The starting design is a 92-residue minibinder that sits against a DUF4440 domain-containing protein from Catellatospora, touching it mainly through an N-terminal loop, its second helix and the loop beyond.

Target sequence: MTIWDELTVEQLAVVHTTIDEAELCHVIGEWDLRANRLPSGAGHHPSTLTHEERCALIPRFASVVADMVERGLVEVREPYYDQGWHDGDPMTPAAISALHDPHAWTRHEDGTHRTIWLTVTDHWLTLAHPA

Starting binder: MSYRRKYRYLDDEDWEKLEKFKGSDNFDVLAIAYSYYKLGLPVSERVDFLKNELGDDSEEAKELIEEAKKIKNKDELIDFLAKFDEYLKKIQ

Backbone model:
């Protein structure tokens, strides 16, 4: 039994988001991709989610990410510039659960989206490869 | 710089193992597959996803997926990534 086998589809989307473009704004898209996967695993249906539909999903995914942070599986930070770049302090589960700002969860062409990083923890890495 | 931000869970040993692939046009694909292993995700799932995006139903692609399921350590992963790189070069 691997840690991958114990995740919900939502949790799995969060973990996959940590690998490449590791920002909160990609989580819902990653989930949508997986939700459209054909039963055979040979492909998936194209996404049809509108911006409004993505925004309606925000409370659900804020709750999912907050729970994963509470369990020590992932960490969320909002980097900022102050005489150089800072990674930011880890966000608390309560702060994440309340984070419903569309600018944190969707990309905007005018660059107004918030950059909020998501990564797996050392605890996750230990669980992924037990001795 | 931007690789450090992308792959924050990879350590110096991981980067030393990936060094041999830095000249490949497929480096990002290989690094993502490596990251699947690092995070405990099935490398075969990533290979299967790419195979399906390319529409490749060949026996070579299917054998590659089965080989990915057998990876037990980082050295076997690197051996696999070399084969995956060769596969990717053939279909480009």
């Amino acid at each position: 039994m691997t840690i991958w086998d114990e995740l919900t589809v939502e949790q799995l989307a969060v973990v996959h988001t940590t690998i490449d473009e590791a920002e909160l704004c990609h989580v819902i898209g990653e989930w949508d991709l997986r939700a459209n996967r054909l039963p055979s695993g040979a492909g998936h249906h194209p996404s049809t989610l509108t911006h409004e539909e993505r925004c309606a999903l925000i409370p659900r995914f804020a709750s999912v990410v907050a729970d994963m942070v509470e369990r020590g599986l992932v960490e969320v930070r909002e980097p900022y510039y102050d005489q150089g770049w800072h990674d930011g302090d880890p966000m608390t589960p309560a702060a994440i659960s309340a984070l419903h700002d569309p600018h944190a969860w969707t990309r905007h062409e005018d660059g107004t989206h918030r950059t909020i990083w998501l990564t797996v923890t050392d605890h996750w890495l230990t669980l992924a490869h037990p001795a | 710089m931007s690789y450090r931000r992308k792959y924050r869970y990879l350590d110096d040993e991981d980067w030393e193992k990936l060094e041999k692939f830095k000249g490949s046009d497929n480096f990002d694909v290989l690094a993502i597959a490596y990251s699947y292993y690092k995070l405990g995700l099935p490398v075969s799932e990533r290979v299967d996803f790419l195979k399906n995006e390319l529409g490749d139903d060949s026996e070579e692609a299917k054998e590659l997926i089965e080989e990915a399921k057998k990876i037990k350590n980082k050295d076997e992963l690197i051996d696999f990534l070399a084969k995956f790189d060769e596969y990717l070069k053939k279909i480009q």

The binder's second helix covers target Ile19, the following loop rests on target Trp4, and the third helix reaches target Leu33 and Arg37. All structures and binding outcomes here are computed, not measured. Substitutions always refer to the binder, and each trial is compared with the baseline, the best design so far.

## Trial 1

What does Tyr37Phe + Lys38Gln + Leu41Asn + Phe49Leu do? Binder Tyr37 and Lys38 meet target His129, Leu41 lies against target Trp4, Val15 and His16, and Phe49 touches target Leu33.

Prediction: The variant ranks far lower than the start. It has no reliable pose, so contacts cannot explain the drop.

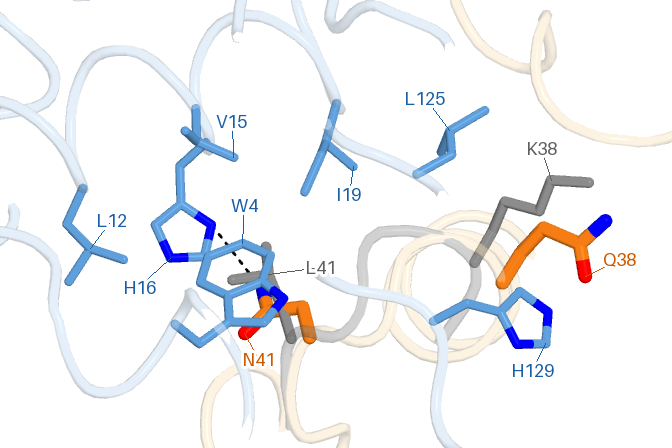
Leu41Asn and Lys38Gln near target Trp4, His16 and His129, with old side chains gray, new ones orange and target residues blue. The close-ups each come from a single predicted structure, whose polar contacts are dashed; the text follows the consensus of the predictions, so the two can differ.

## Trial 2

How does Arg5Glu + Lys6Arg + Tyr7Phe + Tyr9Asn fare? In the binder's N-terminal loop, Arg5 touches target Trp117, Lys6 pairs with target Asp20, Tyr7 grazes target Ile19, and Tyr9 covers target Ile19, Val120 and Leu125.

Prediction: It ranks higher, and all four substitutions enter the baseline. Arg6 keeps the salt bridge and adds a backbone hydrogen bond to target Glu21, Phe7 rests on target Asp20, and Asn9 hydrogen-bonds to target Thr18 and Val120. A better-seated loop may explain the gain, though no single substitution can be credited.

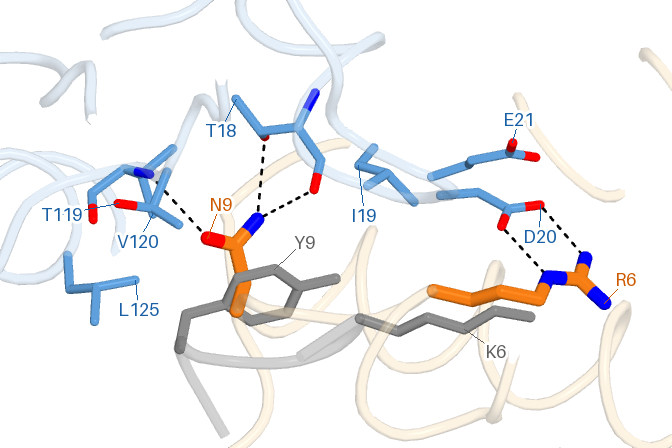
Tyr9Asn and Lys6Arg beside target Thr18, Asp20, Glu21 and Val120.

## Trial 3

What follows from Arg8Leu + Tyr36Arg + Leu39Phe + Glu53Met? Binder Arg8 now touches target Trp117, Tyr36 covers target His16 and Ile19, Leu39 sits on target Ile19 and Val120, and Glu53 makes little contact.

Prediction: Predicted binding is much weaker. The pose shifts, and Arg36 pairs with target Asp20 while binder Arg6 loses that partner. The altered helix may displace the loop.

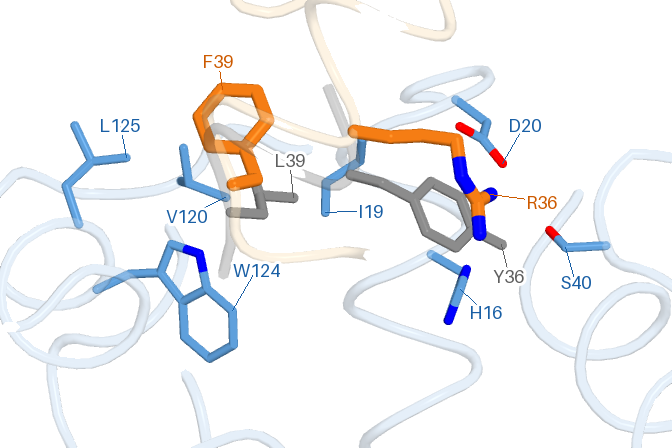
Leu39Phe and Tyr36Arg with target His16, Ile19, Asp20 and Val120.

## Trial 4

Does Ser35Leu + Tyr37Asn + Gly40Leu + Phe49Asp help or hurt? The original residues contact target Ile19, His129, Trp4 and Arg37, respectively.

Prediction: It is expected to hurt greatly. Asp49 gains a salt bridge to target Arg37, but Asn37 loses contact, and Leu40 trades a backbone hydrogen bond to target Trp4 for packing against target Ala128 and His129. The turn after the helix may need glycine's flexibility.

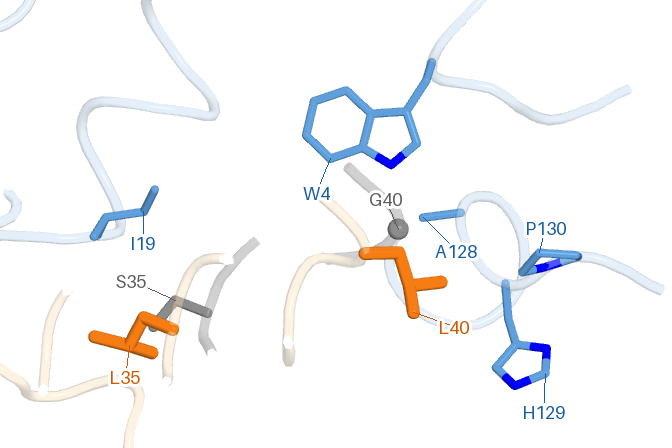
Gly40Leu and Ser35Leu near target Trp4, Ile19 and His129.

## Trial 5

How does the loop take Arg6Phe + Arg8Met + Asn9Ser? Binder Arg6 holds target Asp20 and Glu21, Arg8 touches target Trp117, and Asn9 bonds to target Thr18 and Val120.

Prediction: A large reduction in affinity is expected. No dependable pose emerges, so loss of the Arg6 salt bridge is only a possible cause.

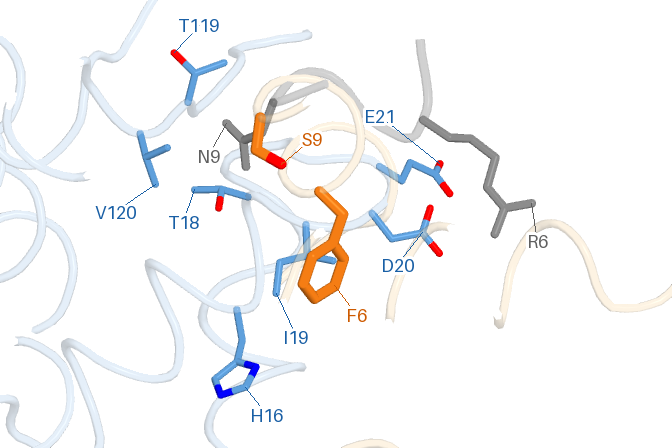
Arg6Phe and Asn9Ser laid onto the baseline pose, near target Thr18, Asp20 and Glu21.

## Trial 6

Where does Asn9Phe + Ile32Lys + Leu41Asn + Phe49Tyr rank? Binder Asn9 bonds to target Thr18 and Val120, Ile32 touches target Ile19, Leu41 meets target Trp4 and His16, and Phe49 lies against target Arg37.

Prediction: It ranks about level, and the baseline stays. Phe9 covers target Ile19 and Val120, Lys32 adds a salt bridge to target Asp20, and Asn41 retains only target Trp4. Gains and losses may cancel.

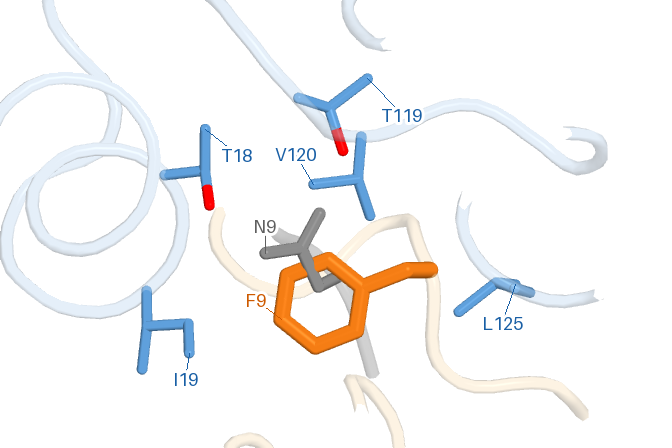
Asn9Phe beside target Thr18, Ile19 and Val120.

## Trial 7

What is the effect of Met1Arg + Lys38Tyr + Leu39Lys + Phe49Leu? Binder Met1 touches target Glu21 and Trp117, Lys38 meets target Leu125 and His129, Leu39 covers target Ile19 and Val120, and Phe49 contacts target Arg37.

Prediction: Predicted binding is far weaker. Arg1 forms salt bridges with target Glu21 and Glu23, but Tyr38 hardly reaches its partners. Lys39 brings a charge onto the hydrophobic patch, where shedding water is probably costly.

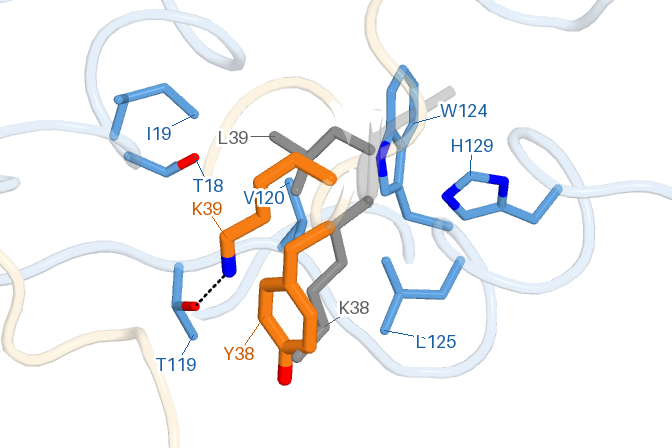
Leu39Lys and Lys38Tyr with target Ile19, Val120, Leu125 and His129.

## Trial 8

What happens with Arg6Ile + Tyr36His + Tyr37His + Leu39Phe? Binder Arg6 pairs with target Asp20, while the three helix residues span target His16, Ile19, Val120 and His129.

Prediction: This design ranks far lower. Ile6 keeps the backbone bond to target Glu21 but cannot form a salt bridge, and His36 loses target His16. Both losses plausibly contribute.

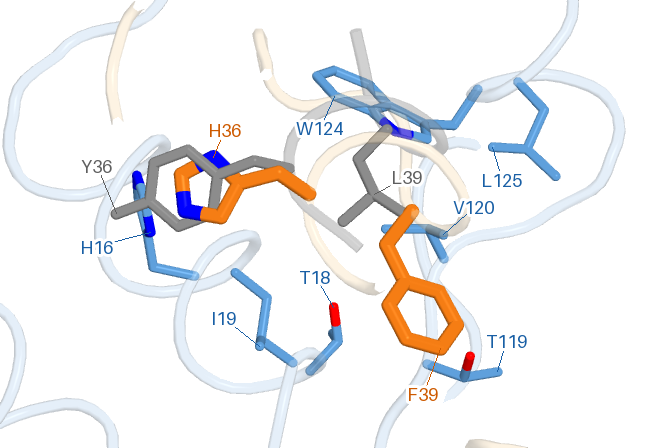
Leu39Phe and Tyr36His near target His16, Ile19 and Val120.

## Trial 9

How does Phe7Tyr + Asn9Phe + Ser35Glu + Leu41Asp compare? In order, the replaced residues contact target Asp20, Thr18, Ile19 and Trp4, among others.

Prediction: The set is expected to reduce affinity sharply. The binder cannot be placed with confidence, perhaps because two new carboxylates would face largely hydrophobic surface.

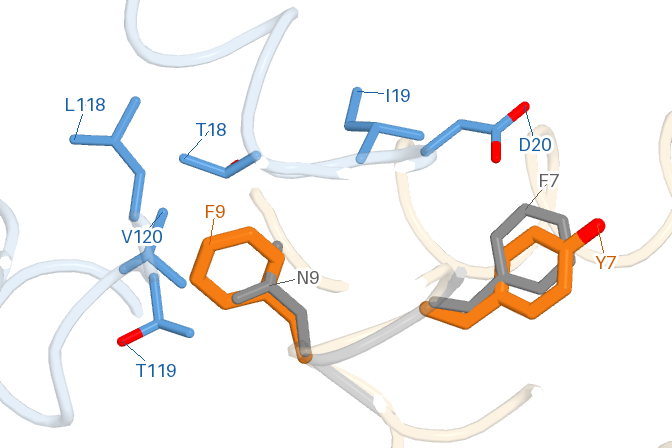
Asn9Phe and Phe7Tyr overlaid on the baseline pose, with target Thr18, Asp20 and Val120.

## Trial 10

What comes of Arg6Ser + Arg8Val + Leu41Ile? The two binder arginines contact target Asp20, Glu21 and Trp117, and Leu41 rests on target Trp4 and His16.

Prediction: Much weaker binding is predicted. Val8 and Ile41 still reach their target tryptophans, but Ser6 loses the salt bridge to target Asp20, and binder Asn9 switches to target Thr119. The missing charge is a likely contributor.

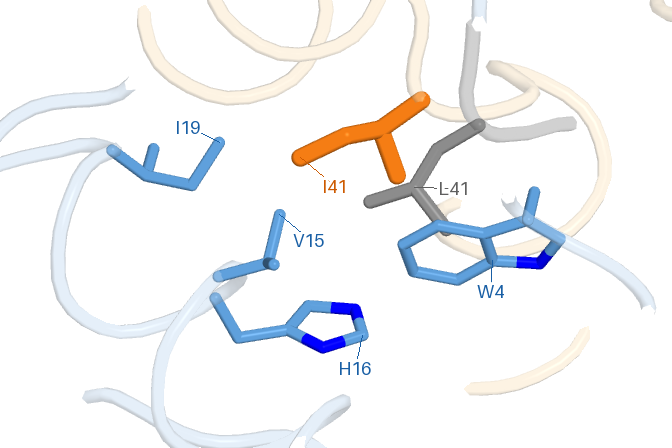
Leu41Ile among target Trp4, Val15, His16 and Ile19.

## Trial 11

What does Met1His + Phe49Glu + Glu53Gln do? Binder Met1 touches target Glu21 and Trp117, Phe49 lies against target Arg37, and Glu53 brushes target Gly43 and His44.

Prediction: Expected affinity is essentially unchanged, and the baseline is kept. His1 loses steady contact, Glu49 forms a salt bridge with target Arg37, and Gln53 stays marginal. These peripheral positions may matter little, or their effects may offset.

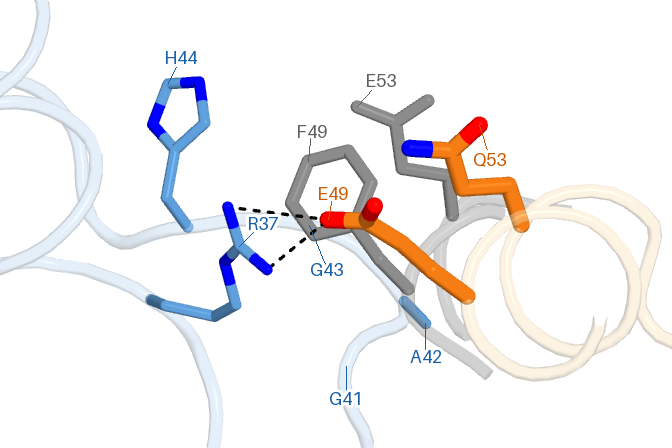
Glu53Gln and Phe49Glu near target Arg37, Gly41 and His44.

## Trial 12

Does Asn9Gly + Ile32Pro + Tyr36Glu + Leu41Glu help or hurt? Binder Asn9 bonds to target Thr18 and Val120, and the other three together cover target Trp4, His16 and Ile19.

Prediction: It is expected to hurt badly. Glu41 gains a hydrogen bond to target His16, but Gly9 and Pro32 make little or no contact, and Glu36 keeps only target Ile19. Thinner packing and a proline within the helix could both be responsible.

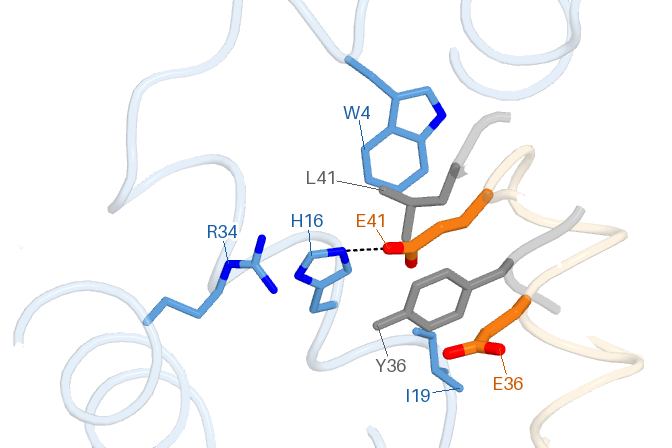
Leu41Glu and Tyr36Glu with target Trp4, His16 and Ile19.

## Trial 13

How does Phe7Lys + Gly40Gln + Phe49Trp fare? Binder Phe7 rests on target Asp20, the Gly40 backbone bonds to target Trp4, and Phe49 touches target Arg37.

Prediction: The variant ranks much lower. Gln40 keeps the backbone bond and reaches target His129 and Pro130, but the pose shifts. Binder Arg6 exchanges target Asp20 for Glu21 as its salt-bridge partner, and binder Arg8 approaches target Arg77, which probably repels it.

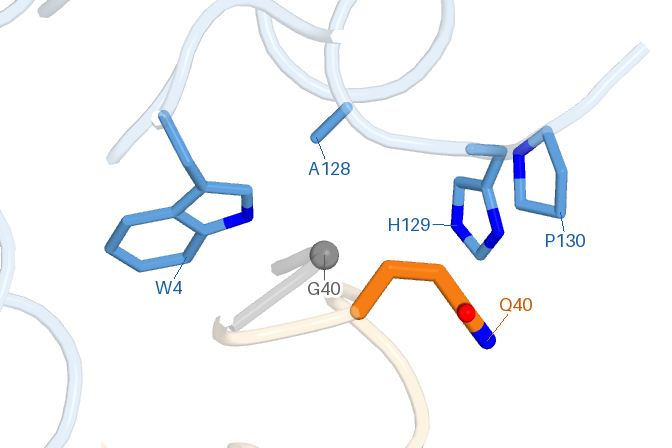
Gly40Gln beside target Trp4, His129 and Pro130.

## Trial 14

What follows from Phe7Trp + Tyr36Phe + Leu41Phe? Binder Phe7 meets target Asp20, Tyr36 covers target His16 and Ile19, and Leu41 touches target Trp4 and His16.

Prediction: Affinity is expected to fall steeply. Trp7 hydrogen-bonds to target Asp20 and Phe41 packs more widely, yet Phe36 loses target His16 and binder Asn9 loses hydrogen bonds. The added bulk may unsettle the fit elsewhere.

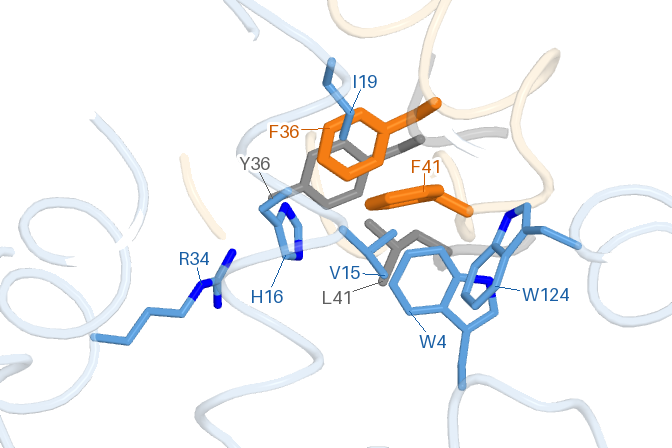
Leu41Phe and Tyr36Phe near target Trp4, Val15, His16 and Ile19.

## Trial 15

Where does Ile32Trp + Tyr36Thr + Leu41His rank? Binder Ile32 and Tyr36 share target Ile19, while Tyr36 and Leu41 share target His16.

Prediction: It ranks lower. His41 keeps leucine's partners, but the pose moves, and Trp32 and Thr36 only skim target Ile19. Poorer coverage of that hydrophobic side chain is a likely cost.

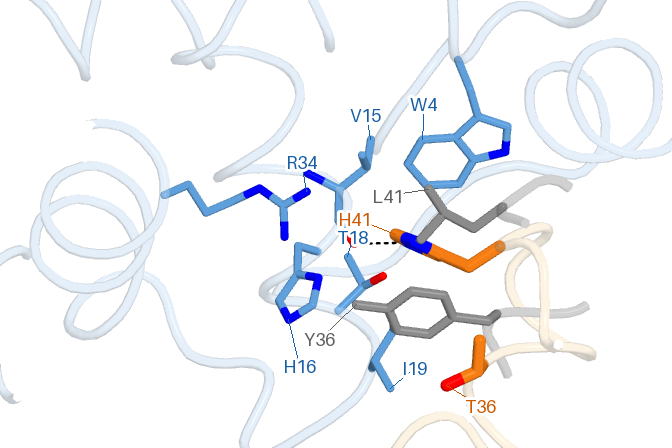
Leu41His and Tyr36Thr with target Trp4, His16 and Ile19.

## Trial 16

What is the effect of Met1Leu + Arg8Lys + Gly40Ser? Binder Met1 and Arg8 both touch target Trp117, and Gly40 bonds to target Trp4.

Prediction: Predicted binding is weaker. All three keep their partners, with Lys8 adding target Trp85 and Thr119, and Ser40 adding target Ala128 and His129. Binder Leu39 loses its backbone bond to target Trp124, hinting at a disturbed turn, but the contacts give no clear explanation.

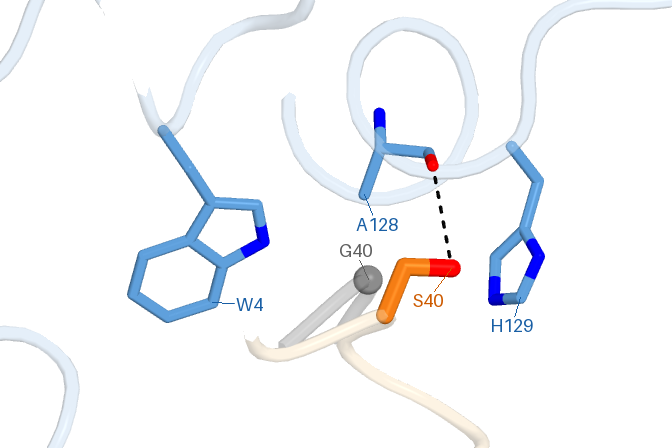
Gly40Ser beside target Trp4, Ala128 and His129.

## Trial 17

What happens with Arg6Tyr + Asn9Phe + Ile32Asn + Leu39Thr? Binder Arg6 pairs with target Asp20, Asn9 bonds to target Thr18, and Ile32 and Leu39 together cover target Ile19 and Val120.

Prediction: The combination is expected to hurt considerably. Tyr6 and Asn32 hydrogen-bond to target Asp20, but the salt bridge is gone, and Thr39 misses target Val120 and Trp4. The new bonds apparently cannot replace the lost charge and packing.

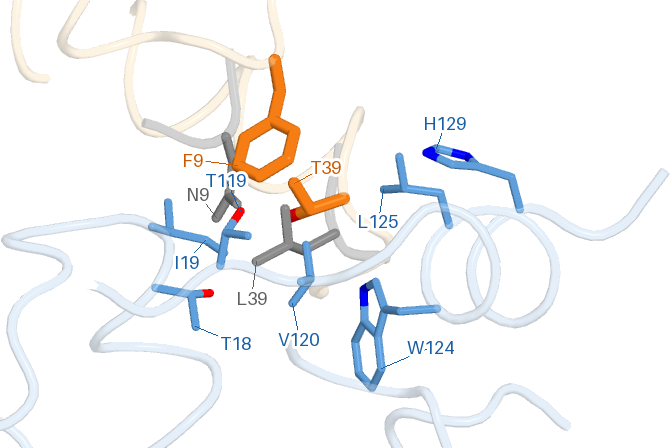
Leu39Thr and Asn9Phe near target Ile19, Val120 and Leu125.

## Trial 18

How does Met1Arg + Arg6His + Tyr37His + Leu39Phe compare? Binder Met1 touches target Glu21, Arg6 pairs with target Asp20, Tyr37 meets target His129, and Leu39 covers target Ile19 and Val120.

Prediction: It ranks far below the baseline. Phe39 stays on the patch, but His6 merely rests on target Glu21, and Arg1 and His37 make little or no contact. A loosened loop and an oversized residue at binder position 39 may share the blame.

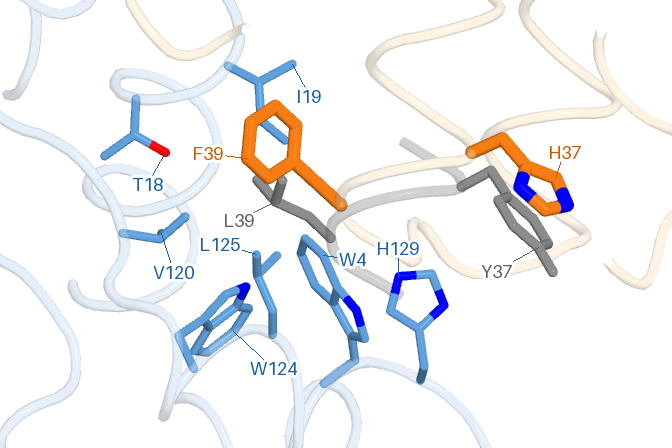
Leu39Phe and Tyr37His with target Ile19, Val120 and His129.

## Trial 19

What comes of Arg8His + Tyr37Phe + Glu53Thr? Binder Arg8 touches target Trp117, Tyr37 meets target His129, and Glu53 grazes target Gly43 and His44.

Prediction: The set is expected to enhance affinity and becomes the baseline. His8 nestles among target Ala22, Trp85 and Trp117 and hydrogen-bonds to the backbone of target Leu118. Phe37 and Thr53 make little or no contact, so histidine's compact, polar ring is the likeliest source of the gain, although it is not tested alone.

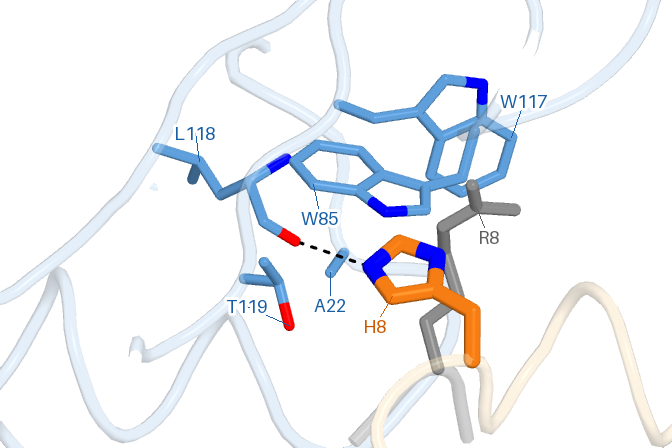
Arg8His among target Ala22, Trp85, Trp117 and Leu118.

## What this target wants

The best design comes from trial 19 and ranks far higher than the start. It carries Arg5Glu + Lys6Arg + Tyr7Phe + Arg8His + Tyr9Asn + Tyr37Phe + Glu53Thr.

Final binder: MSYRERFHNLDDEDWEKLEKFKGSDNFDVLAIAYSYFKLGLPVSERVDFLKNTLGDDSEEAKELIEEAKKIKNKDELIDFLAKFDEYLKKIQ

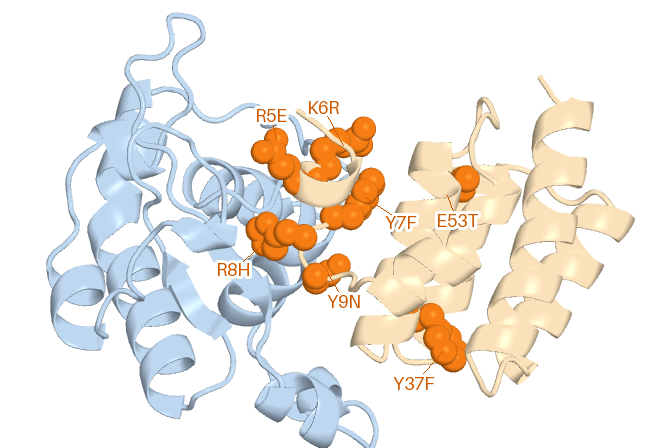
The final complex, with the target pale blue, the binder pale orange and side chains that differ from the start as orange spheres.

Because substitutions always come in groups, the preferences at each position are inferences. In the binder's N-terminal loop, the predictions favor a positive charge at position 6 for target Asp20, phenylalanine at 7, and histidine at 8, which can both pack against target tryptophans and hydrogen-bond to a target strand.

Along the binder's second helix and the turn beyond, they favor keeping a small Ser35, Tyr36 over target His16 and Ile19, Leu39 on target Ile19 and Val120, and Gly40 bonded to target Trp4. Every trial that replaces one of these, or Arg6, ranks lower. Binder Ile32, Leu41 and Pro42 complete the hydrophobic contact, though the first two change in one level-ranking design. Binder positions 1, 9, 37, 49 and 53 also allow some variation.

The predictions argue against removing the salt bridge to target Asp20, putting charge or a different-sized side chain at binder position 39, adding a side chain at 40, or placing acids at 35, 36 or 41. They favor preserving this central fit over adding bulk or salt bridges at the edges.